Designing a minibinder against a bacterial XRE family transcriptional regulator

The site on this bacterial XRE family transcriptional regulator mixes proline, leucine, isoleucine and tyrosine with charged residues of both signs. A binder must cover the nonpolar surface while compensating any polar group that it takes out of water.

The target sequence is: MSSIGDYLRLLRTKRNLSLNDVFNSTGITTTRLNRIELGQVNEPSPLVLKKLSELYQVDLIKLYKMAGYLEDKDIGERVVPFSNYEILDNEECEYIQNTIDFFIRKNHR

The starting design, a 64-residue minibinder, is: MLEEFRRELRAALESGNYSFDEKIDIAHNYYLPAMRAAGIPDDAEGNALEVRIFRTAIEVVREV

In silico complex, binder last:
């Protein structure tokens, strides 16, 4: 059972995108994307994963790791002090980013 | 073929001081033309040559 396929389907549906919406944005056919999401593709095209990472605004390196192209040792230490942020949609991420910016920005430095 | 691709990509990666993310972006810029040169069509999943070219690119990234 493909974890990357399930993850990609979750990313798409959380953003309320149909398979046709993705095709219109990326050129990836609905049949091709559906096969990937169903776990019917053992090694998804690196180009497809790059297009999806750009559309969904998620970390391409994570997709390559989930597809088996990269391992934890290849990635090195990516210092991320938060968990679960990759599940957030764009609006949720923007809210968090605005909060971070607020804390960093002071009236006086 | 793959040997030339490997040499060209290594030279590109060694020409600067790149982060891992930047190295991956550079590898992609070489991967796409290599796919075209190999005549890989935009067809069904599981194209073994496409994946092998990309895995070769990843090997180079690991070495640099």
């Amino acid at each position: 059972m493909s974890s990357i396929g399930d993850y990609l389907r979750l990313l798409r549906t959380k953003r309320n995108l149909s398979l046709n919406d993705v095709f219109n944005s990326t050129g990836i056919t609905t049949t091709r994307l559906n096969r990937i999401e169903l776990g019917q593709v053992n090694e998804p095209s690196p180009l497809v994963l790059k297009k999806l990472s750009e559309l969904y605004q998620v970390d391409l390196i994570k997709l390559y790791k989930m597809a088996g192209y990269l391992e934890d040792k290849d990635i090195g230490e990516r210092v991320v002090p938060f968990s679960n942020y990759e599940i957030l949609d764009n609006e949720e991420c923007e809210y968090i980013q605005n909060t971070i910016d607020f804390f960093i920005r002071k009236n006086h430095r | 073929m793959l040997e030339e691709f490997r040499r060209e990509l290594r030279a590109a990666l060694e020409s600067g001081n790149y982060s891992f993310d930047e190295k991956i972006d550079i590898a992609h810029n070489y991967y796409l033309p290599a796919m075209r040169a190999a005549g890989i069509p935009d067809d069904a999943e599981g194209n073994a040559l496409e994946v092998r070219i990309f895995r070769t690119a990843i090997e180079v990234v690991r070495e640099v």

All structures and effects described here come from computational assessment of the interface, with no experimental measurement. Each round makes one substitution in the incumbent, the best design so far, and is judged against it. Residues belong to the binder unless identified as the target's.

Round 1. The predicted effect of N17D is neutral, and the starting design remains the incumbent. Neither asparagine nor aspartate makes lasting contact with the target from this loop position, so the new charge has no partner across the interface.

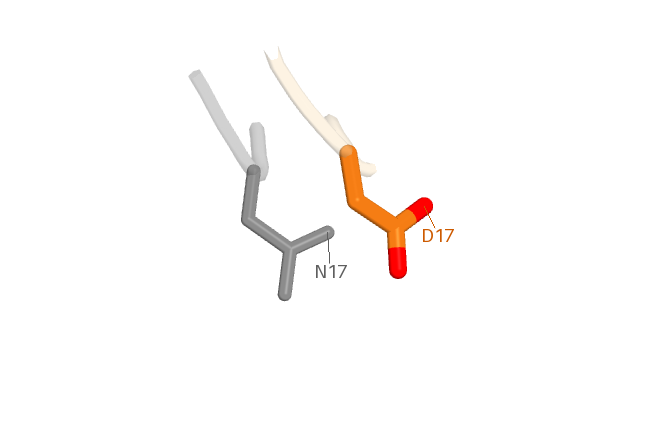
N17D, with the old side chain gray and the new one orange; target residues, blue in other close-ups, are too distant to appear. Dashes in these pictures mark polar contacts in a single prediction; some don't hold up in repeat predictions, and the text doesn't count them.

Round 2. V51N has a negative predicted effect and is discarded. The valine in helix 3 rests against target E43 and Y69, whereas asparagine hydrogen-bonds to both. These bonds probably fail to repay the loss of nonpolar packing and the cost of stripping water from an amide.

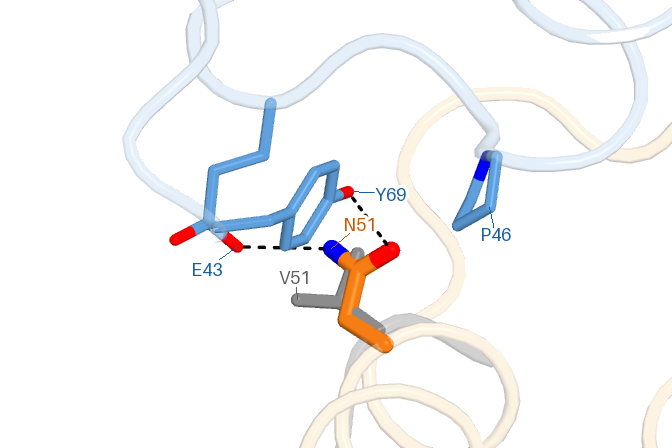
V51N beside target E43, P46 and Y69.

Round 3. D42Q leaves the prediction essentially unchanged and is not kept. The loop aspartate only grazes target R32, while glutamine lies against target L47, an exchange that brings no evident advantage.

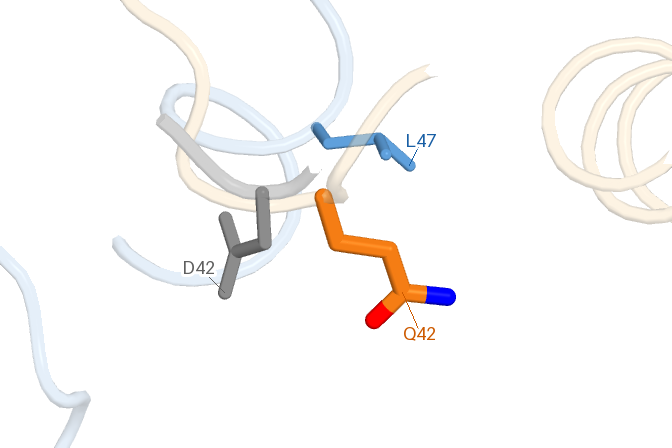
D42Q near target L47, with the old binder superimposed on the new pose.

Round 4. For F54V the predicted effect is negative, so phenylalanine stays. Its ring extends from helix 3 to target P46, Y64 and Y69, but valine reaches only the proline. Although I58 gains contact with target Y69, this apparently cannot replace a large ring fitted against both tyrosines.

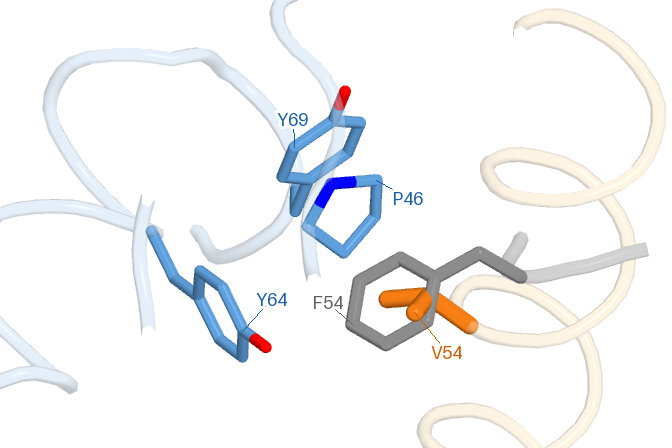
F54V with target P46, Y64 and Y69.

Round 5. D25Q is neutral in its predicted effect, and the incumbent stands. The aspartate in helix 2 has no persistent target contact in this model, and glutamine merely brushes target K50, presumably too lightly to matter.

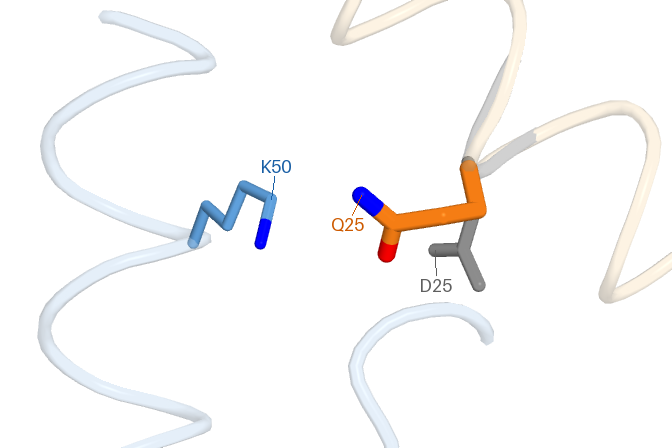
D25Q near target K50.

Round 6. E45W produces no appreciable predicted change and is set aside. The loop glutamate forms a salt bridge with target R35. Tryptophan instead lies against target I28, V48 and K51, and its backbone hydrogen-bonds to target R32. Y31, M35 and E50 also gain contacts with target L47. The added packing may simply offset the lost charge pair.

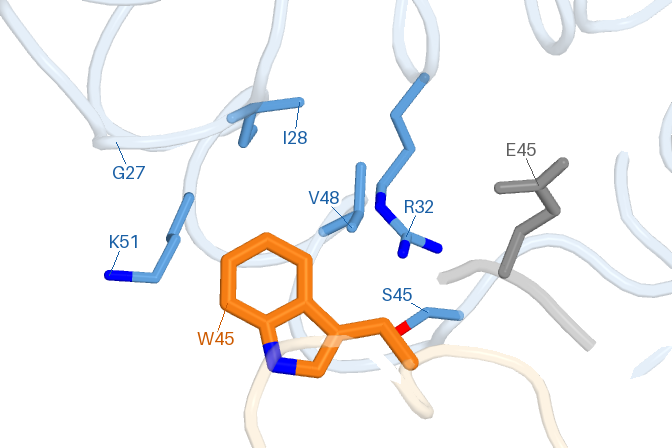
E45W among target I28, R32, V48 and K51, with the old binder superimposed on the new pose.

Round 7. The predicted effect of I58R is negative, and isoleucine is retained. In helix 3 it sits against target L70. Arginine keeps that contact, adds packing and a backbone hydrogen bond with target Y69, and forms a salt bridge with target D74. The contacts alone do not explain the decline; confining a flexible, charged side chain beside nonpolar surface may cost more than it returns.

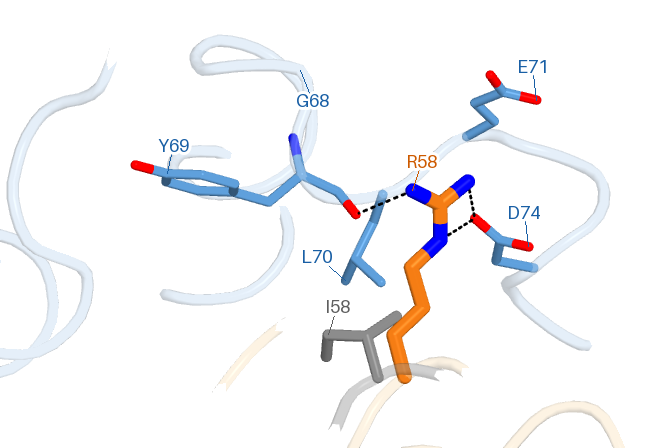
I58R beside target Y69, L70 and D74.

Round 8. With V51Y the predicted effect is negative, so valine stays. Tyrosine hydrogen-bonds to the backbone of target E43 and lies against target E43 and P46, giving up valine's contact with target Y69. Nearby R55 loses both its salt bridge to target E43 and its packing against target Y69. Together with round 2, this suggests that position 51 suits a compact, nonpolar side chain.

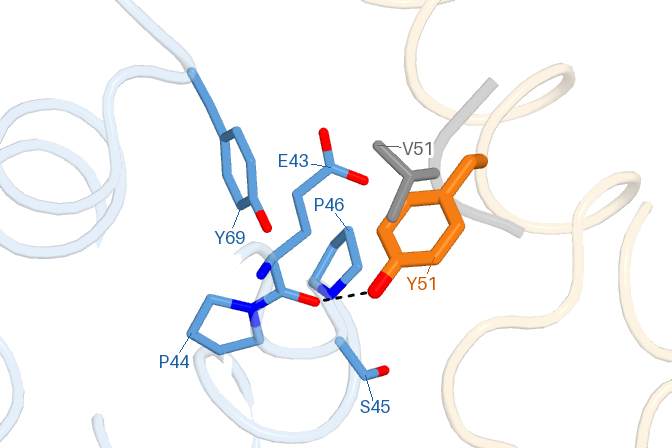
V51Y with target E43, P46 and Y69.

Round 9. D25E has a neutral predicted effect and is not adopted. Lengthening the acid by one methylene group still gives it no lasting partner on the target.

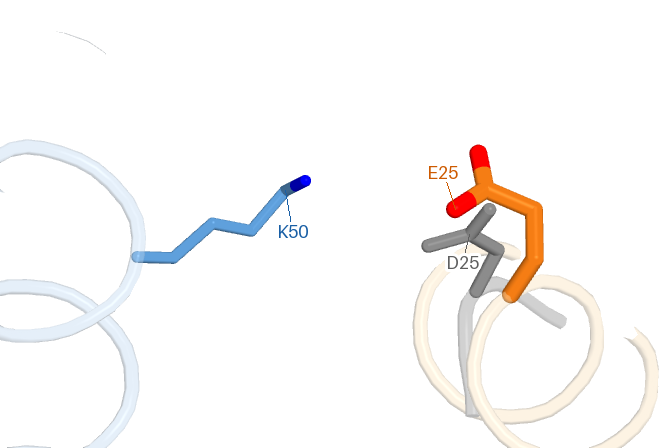
D25E near target K50.

Round 10. D43N makes no real difference to the prediction, and the incumbent is unchanged. The loop aspartate has only a glancing contact with target R32, so little seems to be sacrificed when asparagine lets it go.

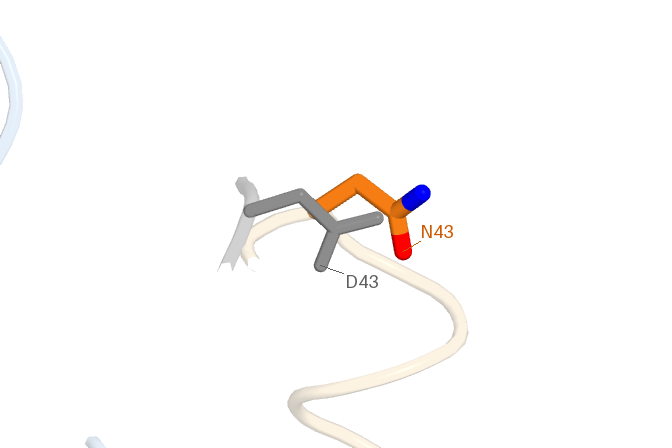
D43N, with no target residue near enough to show.

Round 11. For R62Y the predicted effect is neutral, and arginine remains. Its salt bridge from helix 3 to target D74 gives way to tyrosine packing against target L70 and D74, with hydrogen bonds to target D74 and the backbone of target E71. Elsewhere, D21 loses its salt bridge to target R78. Gains and losses plausibly cancel.

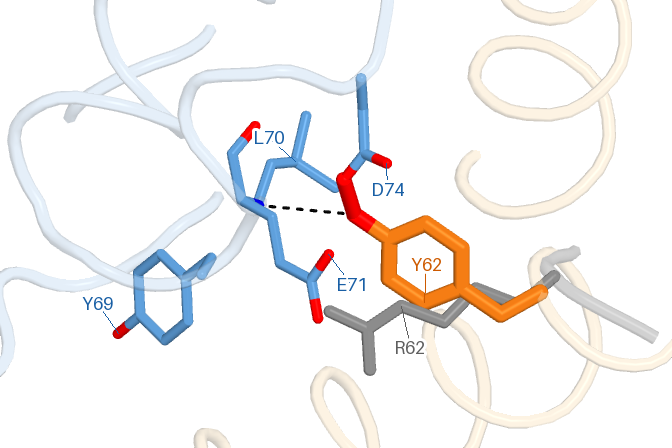
R62Y beside target L70, E71 and D74.

Round 12. H28F has a positive predicted effect and gives a new incumbent. The histidine in helix 2 contacts target K50 and Y64, hydrogen-bonding to the latter. Phenylalanine forgoes that bond and settles against target L47 and K50. A nonpolar ring probably better suits the leucine and the hydrocarbon stem of the lysine. New contacts elsewhere may contribute: I24 meets target L70, D42 meets target L47, and the D43 backbone hydrogen-bonds to target R32.

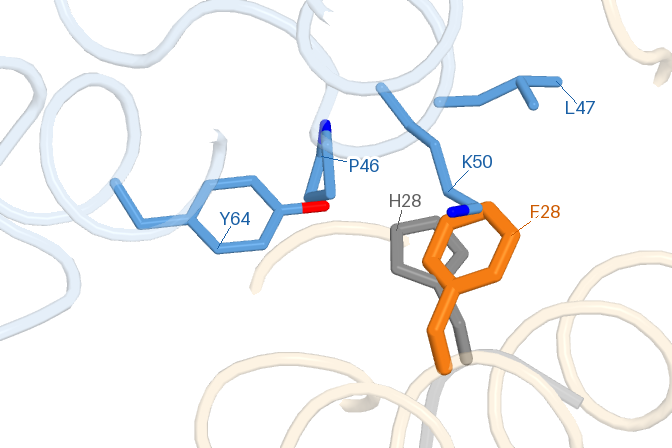
H28F among target P46, L47, K50 and Y64.

Round 13. D21N, made in the design carrying F28, is negative in its predicted effect and is dropped. The aspartate in helix 2 lies against target R78 and forms a salt bridge with it. Asparagine only skims target I61, and I24 loses contact with target L70. Because the two side chains are similar in size, the missing charge is the likely cause.

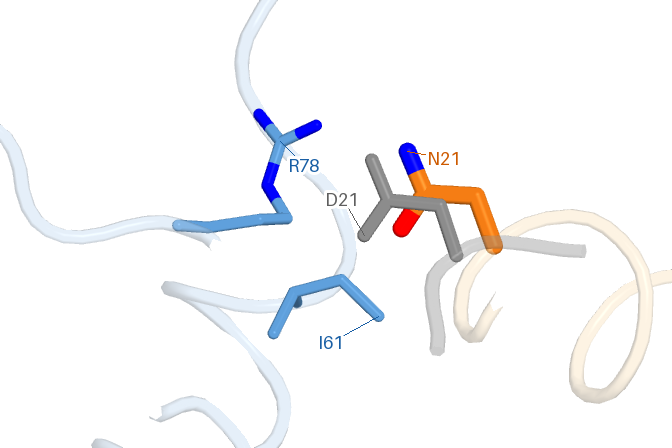
D21N with target I61 and R78.

Round 14. The predicted effect of Y30H is strongly positive, and it joins H28F in the incumbent. Neither side chain at this helix 2 position makes sustained contact with the target. The hydrogen bond to target R32 shifts from the backbone of D43 to that of D42, which hardly explains so large a gain. An indirect effect on the binder's fold or positioning is possible.

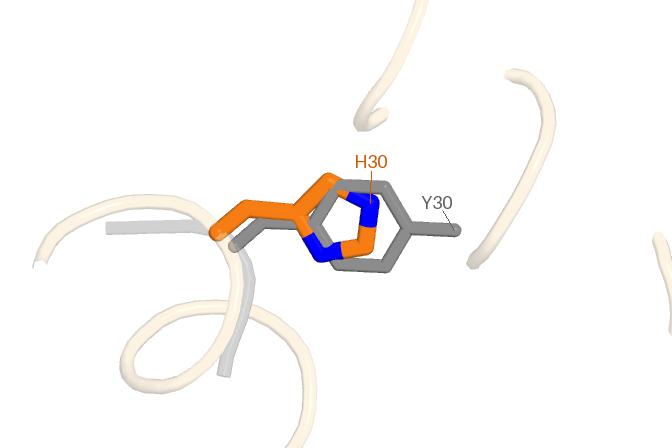
Y30H, with no target residue close enough to appear.

Round 15. Y31E has a strongly negative predicted effect and is rejected. The tyrosine in helix 2 covers target P46, whereas glutamate finds no stable partner. I24 also loses its packing against target Y64 and L70. Around target R32, D42 trades a backbone hydrogen bond for a salt bridge and N47 gains a hydrogen bond, but these apparently cannot make up for the lost nonpolar contact.

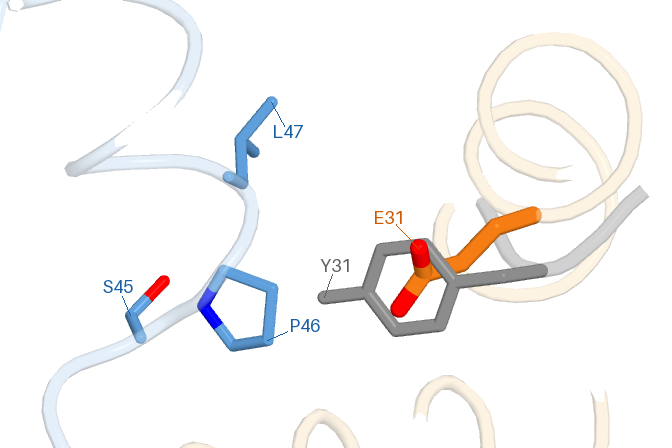
Y31E beside target S45, P46 and L47.

Round 16. For G46D the predicted effect is positive, and the substitution is carried forward. The loop glycine has no lasting target contact, but aspartate forms a salt bridge with target R35, which also pairs with E45. Y31 gains a hydrogen bond to the backbone of target L47, and V51 regains contact with target Y69. These gains seem to outweigh the approach of D21 to the like charge of target D59 and the loss of contact between E45 and target V41.

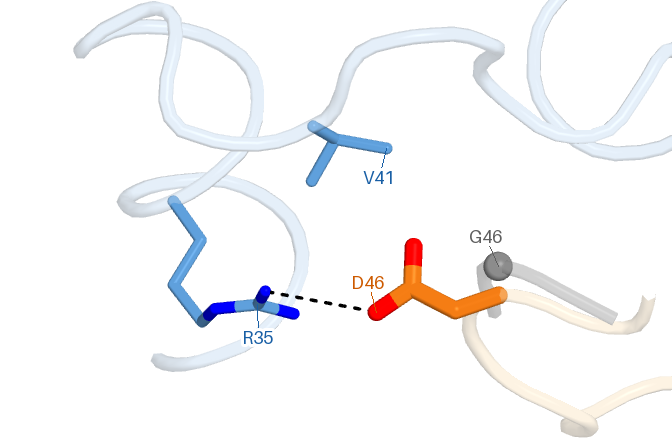
G46D near target R35 and V41.

The best design combines H28F, Y30H and G46D, and its predicted interface is confidently modelled and far better than that of the start.

Its sequence is: MLEEFRRELRAALESGNYSFDEKIDIAFNHYLPAMRAAGIPDDAEDNALEVRIFRTAIEVVREV

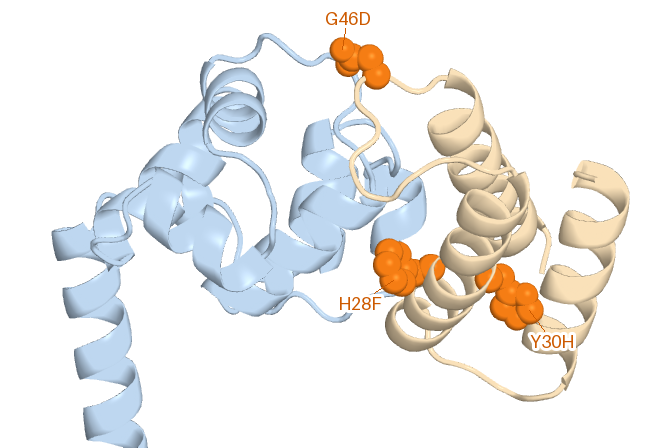
The final complex, with the target pale blue, the binder pale orange and the substituted side chains F28, H30 and D46 as orange spheres.

The predictions favor a binder that covers this target's nonpolar surface with aromatic rings: F28 against target L47 and K50, Y31 against target P46, and F54 against target P46, Y64 and Y69. Beside these, they prefer the aliphatic V51 and I58, while F20 and I24, neither of them varied, cover target I61 and L70. Acids are favored at position 21, facing target R78, and at position 46, facing target R35. Histidine is preferred to tyrosine at position 30, for reasons the contacts leave open.

The predictions argue against shrinking F54, putting a charge in place of Y31 or I58, making V51 polar or bulky, and neutralizing D21. Positions 17, 25, 42, 43, 45 and 62 tolerate the substitutions tried without benefiting from them. Extra contacts alone are a poor guide to predicted binding here, and a new polar interaction appears most useful where it leaves the nonpolar packing intact.